How does an antibody grip a surface where exposed strands and aromatic rings lie among acidic and basic side chains? It must cover the greasy parts while repaying polar groups for the water they lose. The target here is a DUF5678 domain-containing protein from Tannerella serpentiformis. All structures and binding effects described are computed predictions, not measurements.

Target: MRNRNIVEIRVAIRQYKNYWWACLFGKPDIEVTGPTEENVKSQIRDHLYEQQSLGQYPPKAVFEIMYVYRPPRLNH

Starting antibody Fv: VH: EVQLVQSGAEVKKPGESLKISCKGSGYKVTNYSISWVRQMPGKGLEWMGFIAFNNGFTNYAPSFQGQVTISADKSISTAYLQWSSLKASDTAMYYCARGEVYKEQPTLYSWGQGTLVTVSS VL: DIQMTQSPSSLSASVGDRVTITCRASQSIDDFLAWYQQKPGKAPKLLIYAASGLASGVPSRFSGSGSGTDFTLTISSLQPEDFATYYCQQSDDSYYTFGQGTKVEIK

Computed backbone of the complex, before any changes:
């Protein structure tokens, strides 16, 4: 059975030398940083669920997140 | 609206400890980071590091790593900058600034008024 | 480390003059550059983001240009309230490095 309340979300994500960074693509009202890729992805999901609970998204929405990876910035 | 209110000026002696604060209001603090910026008398701005309020993650500029501690208490929307043993060379104005993203780029949009720290014998 | 070098270190100009300040990065930072204004005794204020975007409430006489390593802040007609020190800052890597500053004095 398909979920008809799919919400597509684009997220800019980047690896730095000492951390990962992400934000909602074109909607920068959240910026997340953390030590791993998985950590920042988890923070993005937590934000989306919180916004959904506050009525910013349909209560039955299922988020499909497209991570748009920028070139890493790894200083040597 | 968005405000960053820093603790008052400090006069200290070398070897003393110090913790200064930056309290944010008018926004959801867990969505943002706070940077600390040093300005020594008559000198330019130096970025020291940031802290993410949500999880306490910190990132320091190399010259400040191990020299100061950046921390936060999200229950009172406050970031801290802390020294365990002050030096005369720590005499400076210290600003906090909220990181904000423009065109998917981190930028320092909102600034506190600064905390003057004077360290002299 | 990405080093940011501003030029000139200081300048004097008259009201109405066109003022140009440059900032050079030691390696490409694409358009990850901001410009700030700081008046004596005050916190810095964001002027330009992403090399060329005008921040909210900033007069249109301010403009930014450049990408890669060479960037320019321009004040098309200097006003008395533009007496300040100007800083560029890169945000392309982990350490948001400032330039050393350019002091603008009114003649």
């Amino acid at each position: 059975m398909r979920n008809r309340n799919i919400v597509e979300i684009r997220v800019a994500i980047r690896q730095y030398k000492n951390y990962w960074w992400a934000c909602l693509f074109g909607k920068p009202d959240i910026e997340v940083t953390g030590p791993t890729e998985e950590n920042v992805k988890s923070q993005i999901r937590d934000h989306l669920y919180e916004q959904q609970s506050l009525g910013q998204y349909p209560p039955k929405a299922v988020f499909e997140i497209m991570y748009v990876y920028r070139p890493p910035r790894l200083n040597h | 609206e968005v405000q960053l209110v820093q603790s008052g000026a400090e006069v200290k002696k070398p070897g003393e400890s110090l913790k200064i604060s930056c309290k944010g209001s008018g926004y959801k603090v867990t969505n943002y980071s706070i940077s600390w910026v040093r300005q020594m008398p008559g000198k330019g701005l130096e970025w020291m590091g940031f802290i993410a309020f949500n999880n306490g993650f910190t990132n320091y500029a190399p010259s400040f790593q191990g020299q100061v501690t950046i921390s936060a208490d999200k229950s009172i929307s406050t970031a801290y900058l802390q020294w365990s043993s002050l030096k005369a060379s720590d005499t400076a104005m210290y600003y906090c600034a909220r990181g904000e993203v423009y065109k998917e780029q981190p930028t320092l949009y909102s600034w506190g008024q600064g905390t003057l720290v004077t360290v002299s014998s | 480390d990405i080093q940011m070098t501003q030029s000139p270190s200081s300048l004097s100009a008259s009201v109405g003059d066109r003022v140009t300040i440059t900032c050079r990065a030691s390696q490409s930072i694409d358009d990850f550059l901001a410009w700030y204004q700081q008046k004596p005794g005050k916190a810095p204020k964001l002027l330009i983001y992403a090399a060329s975007g005008l921040a909210s409430g900033v007069p249109s006489r301010f403009s930014g240009s450049g990408s890669g390593t060479d960037f320019t802040l321009t004040i098309s007609s200097l006003q008395p309230e533009d007496f300040a020190t100007y800083y560029c800052q890169q945000s392309d890597d982990s350490y948001y490095t400032f330039g050393q500053g350019t002091k603008v004095e009114i003649k």

H: and L: mark the binder's heavy and light chains, each numbered sequentially; residues without a prefix belong to the target.

In round 1, is complex formation favoured or disfavoured by H:F50D?

Result: Disfavoured, by prediction. The CDR-H2 phenylalanine rests against Y19 and T33, and the aspartate variant has no reliable pose. A small, charged group is probably a poor substitute for the ring.

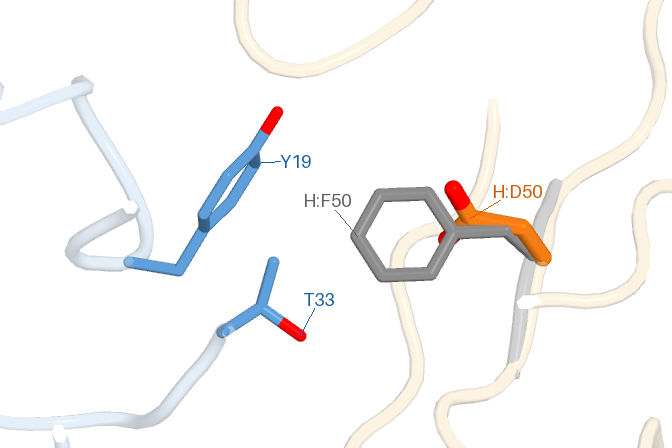
H:F50D is overlaid on the earlier pose beside Y19 and T33, with the old side chain gray, the new one orange and target residues blue. In every panel, a dashed line is a polar contact in that particular model; the description keeps to bonds found in a majority of the models.

Would H:N31H/H:F50P be a gain or a loss for binding in round 2?

Result: A predicted loss. H:N31, in CDR-H1, ordinarily touches I30 and pairs backbones with E31, but this variant cannot be placed confidently. Removing the H:F50 ring is again a suspect, though either replacement could be responsible.

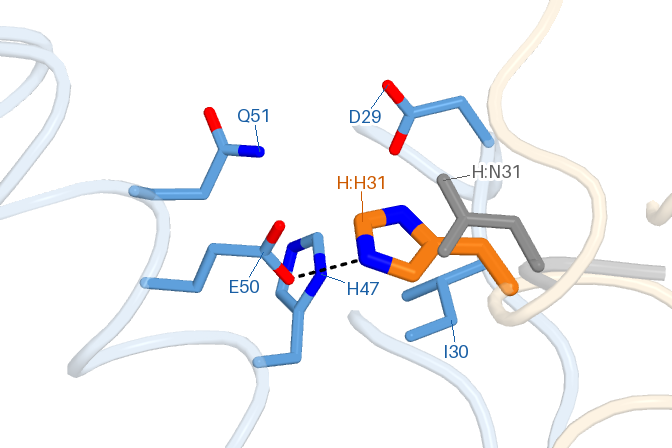
H:N31H is shown with D29, I30, H47, E50 and Q51.

Round 3's claim: the H:A52S variant and the working design bind about equally. True or false?

Result: False; the variant is predicted to bind far better and becomes the working design. Both side chains merely graze T33, so local contacts do not explain the gain. Elsewhere, H:S33 gains a hydrogen bond to E31 and H:Y32 meets D29, suggesting a subtle resettling, although H:E100 also nears the like-charged D29.

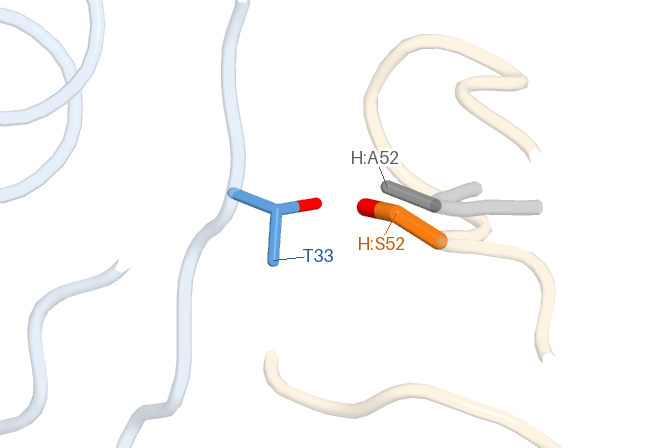
H:A52S is shown beside T33.

Would round 4's H:F57L/H:N59K/L:S94Q likely compromise the binder's hold?

Result: Yes, severely, in the prediction. All three positions still reach Y19, and the CDR-L3 glutamine hydrogen-bonds to it. However, H:F50 loses its contact with Y19 and T33, so the combination may disturb the aromatic packing there.

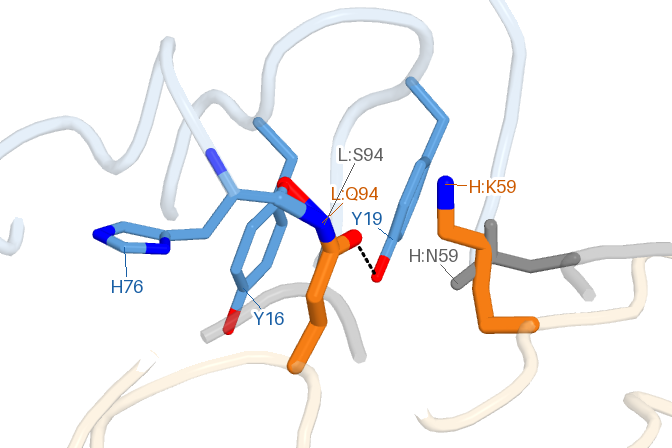
L:S94Q and H:N59K are shown with Y16, Y19 and H76.

Does H:N31Y/H:Y32F favour or disfavour the complex in round 5?

Result: Predicted to favour it, so both are kept. H:Y31 retains the asparagine's contacts, extends across V32 and the helical residues Q43, H47 and E50, and hydrogen-bonds to E50. Position H:32 trades its D29 contacts for a backbone bond to E31. The tyrosine's reach plausibly outweighs a lost H:K28 salt bridge to E50, but neither replacement is tested alone.

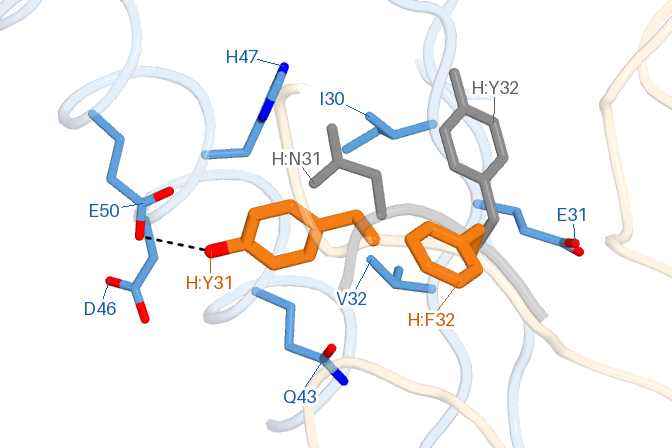
H:N31Y/H:Y32F is shown with I30, E31, V32, Q43, D46, H47 and E50.

In round 6, is H:G99H/H:V101T a gain or a loss?

Result: A computed loss. Both new CDR-H3 side chains hydrogen-bond to E31, which the glycine only brushed and the valine packed against. Meanwhile H:E104 loses its R10 salt bridge and C23 contact, and H:V29 leaves P28. The added bonds may not cover those costs.

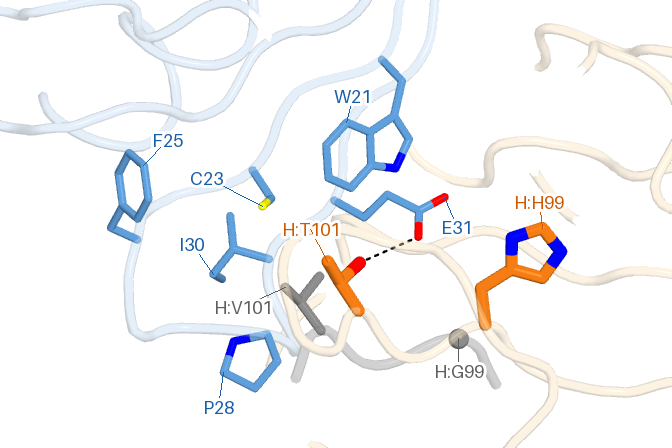
H:V101T and H:G99H are shown with W21, C23, F25, P28, I30 and E31.

True or false for round 7: H:F32G/H:N54G leaves binding about the same?

Result: False; predicted binding is weaker. H:G32 keeps the backbone bond to E31, but H:G54 cannot make the asparagine's hydrogen bond to Q43. H:Y31 also loses its E31 bond and Q43 contact, perhaps because glycines loosen the loops.

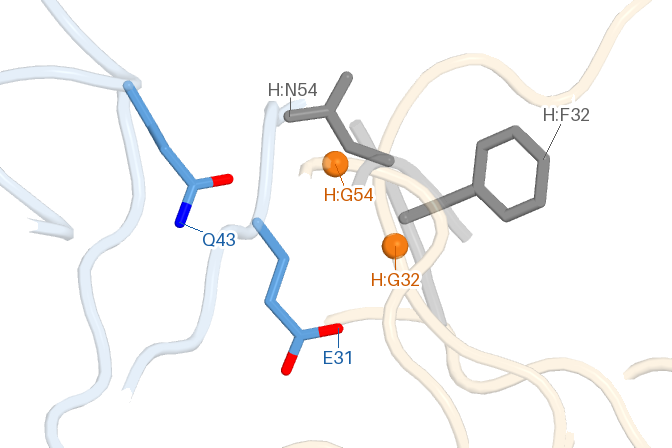
H:F32G/H:N54G is shown with E31 and Q43.

Is the hold likely to suffer from H:F50R/H:G99N/L:D92E in round 8?

Result: Yes, it is expected to weaken. Arginine replaces ring packing on Y19 and T33 with a hydrogen bond to Y19, while H:N99 bonds to E31. The longer CDR-L3 acid keeps the R14 salt bridge but loses R73. Either sacrifice could contribute.

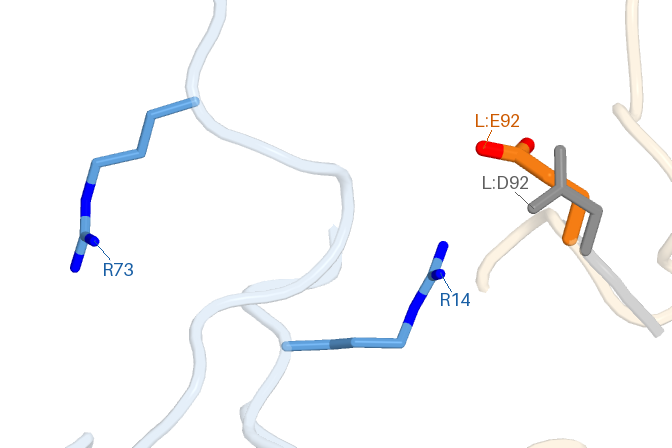
L:D92E is shown with R14 and R73.

In round 9, is association favoured or disfavoured by H:F57T?

Result: Strongly disfavoured, by prediction. This CDR-H2 phenylalanine spans Y19, T33, G34 and P35, and with threonine no dependable pose emerges. A short, branched side chain presumably cannot cover that patch.

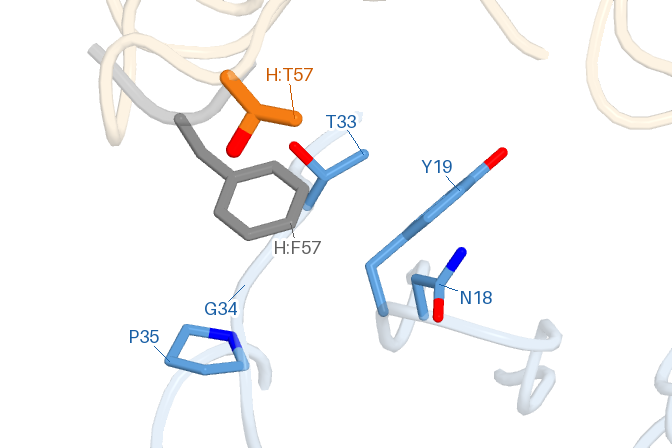
H:F57T is shown with N18, Y19, T33, G34 and P35.

Would binding gain or lose from H:F57W/H:V101P in round 10?

Result: A large predicted loss. Tryptophan keeps Y19 and P35 and reaches N18, but leaves T33 and G34. Proline keeps the valine's C23 and F25 contacts while exchanging E31 for W21. The bigger ring may fit poorly, or proline may constrain CDR-H3.

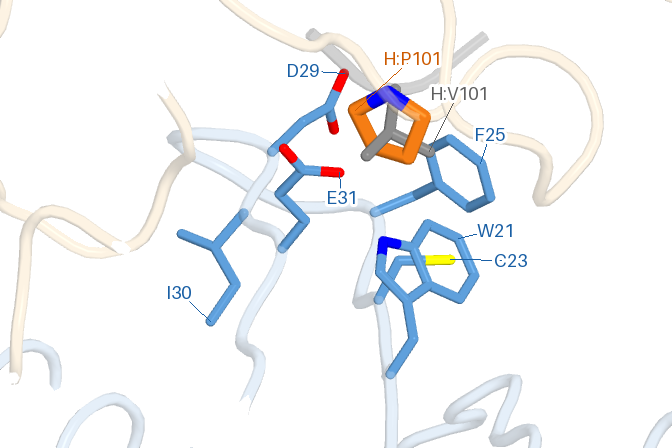
H:V101P is shown with W21, C23, F25, D29, I30 and E31.

Round 11's claim: H:S52L/L:S91W/L:S94F binds about as well as the working design. True or false?

Result: False; modelled binding is far worse, with no trustworthy pose. H:S52 lies lightly against T33 and L:S91 against Y16, while L:S94 nestles against Y16 and Y19. Enlarging all three may overcrowd the interface.

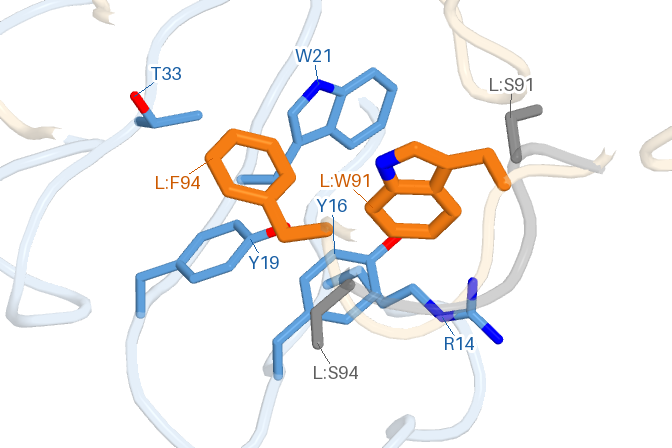
L:S94F and L:S91W are overlaid on the earlier pose with R14, Y16, Y19, W21 and T33.

Would H:V29N/H:S33T compromise the hold in round 12?

Result: Unlikely; it is predicted to tighten, and both are carried forward. Direct contacts do not explain this: H:29 gives up packing on P28, and H:33 loses its E31 hydrogen bond. The benefit may be indirect, since H:V101 now packs against P28 and bonds to its backbone.

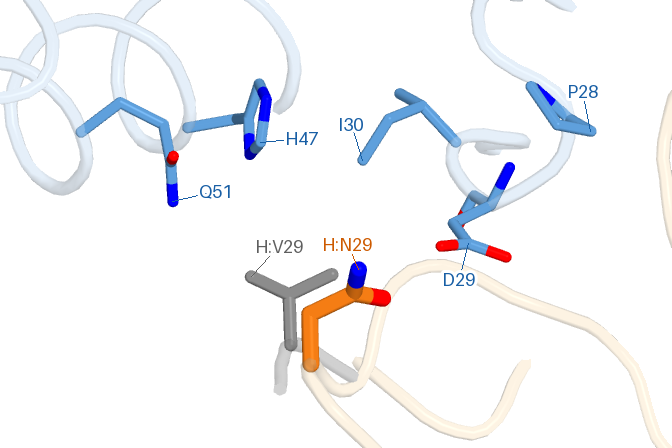
H:V29N is shown with P28, D29, I30, H47 and Q51.

Is the complex favoured or disfavoured by round 13's H:F57R/H:Q105T?

Result: Heavily disfavoured in the model. Arginine retains only P35 from the phenylalanine's patch, and H:105 loses its faint touch on R70. H:V101's backbone bond to P28 also goes. Losing the ring is the likelier cause, given round 9.

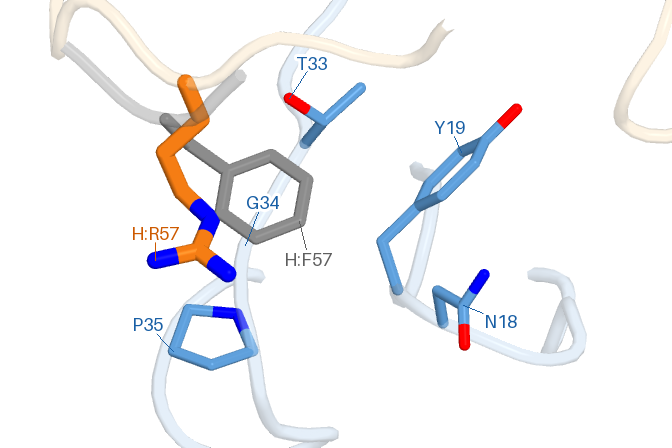
H:F57R is shown with N18, Y19, T33, G34 and P35.

Is H:G99H/H:E100S/H:V101T a gain or a loss in round 14?

Result: A predicted gain, and all three are adopted. Histidine packs against and hydrogen-bonds to E31, serine removes the charge beside D29, and threonine keeps the valine's contacts while adding a bond to the P28 backbone. Two of these replacements lost together in round 6. Relieved repulsion could explain the difference, but so could the intervening CDR-H1 changes.

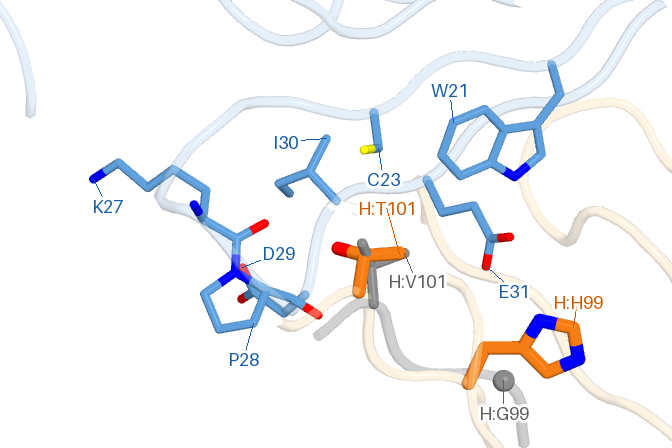
H:V101T and H:G99H are shown with W21, C23, K27, P28, D29, I30 and E31.

True or false for round 15: the H:S52A/H:Y102F variant and the working design bind about equally?

Result: True, as predicted; the working design stays. Alanine skims T33 much as serine does, and either ring at H:102 rests on P28. Both hydroxyls seem dispensable here, so round 3's benefit may depend on context, unless the two replacements offset each other.

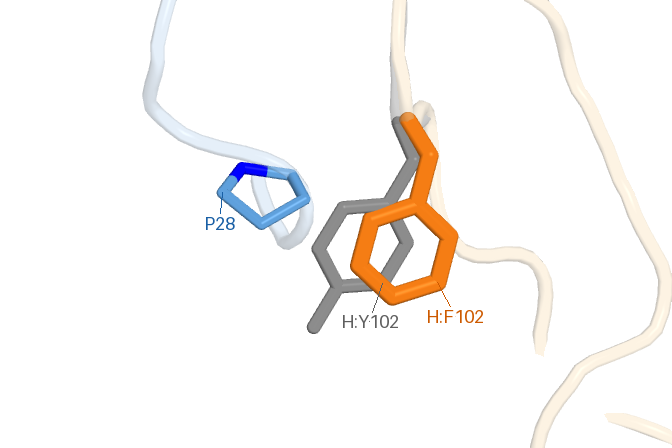
H:Y102F is shown beside P28.

Which design is best overall? The round 14 design, predicted to bind far better than the start, carries H:V29N/H:N31Y/H:Y32F/H:S33T/H:A52S/H:G99H/H:E100S/H:V101T.

Its sequence: VH: EVQLVQSGAEVKKPGESLKISCKGSGYKNTYFTISWVRQMPGKGLEWMGFISFNNGFTNYAPSFQGQVTISADKSISTAYLQWSSLKASDTAMYYCARHSTYKEQPTLYSWGQGTLVTVSS VL: DIQMTQSPSSLSASVGDRVTITCRASQSIDDFLAWYQQKPGKAPKLLIYAASGLASGVPSRFSGSGSGTDFTLTISSLQPEDFATYYCQQSDDSYYTFGQGTKVEIK

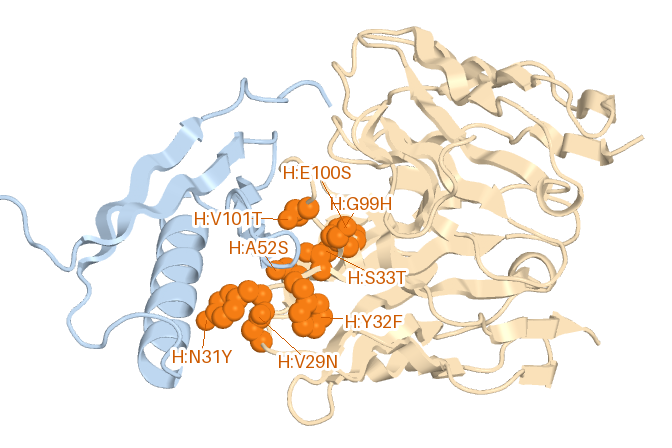
The final complex shows the target in pale blue, the binder in pale orange and side chains changed from the start as orange spheres.

What does this target want from a binder? The predictions favour phenylalanines at H:50 and H:57 over Y19 and T33, and a tyrosine at H:31 reaching from the E31 strand to the helix. Around E31 and P28, they favour uncharged hydrogen-bonding side chains in combination: H:T33, H:H99 and H:T101, with a neutral H:100 near D29. H:N54 supplies a bond to Q43, H:E104 lies against A12, C23 and F25, and the short acid L:D92 pairs with R14 and R73. They argue against replacing either CDR-H2 phenylalanine, putting glycines at H:32 and H:54 together, or jointly enlarging H:52, L:91 and L:94.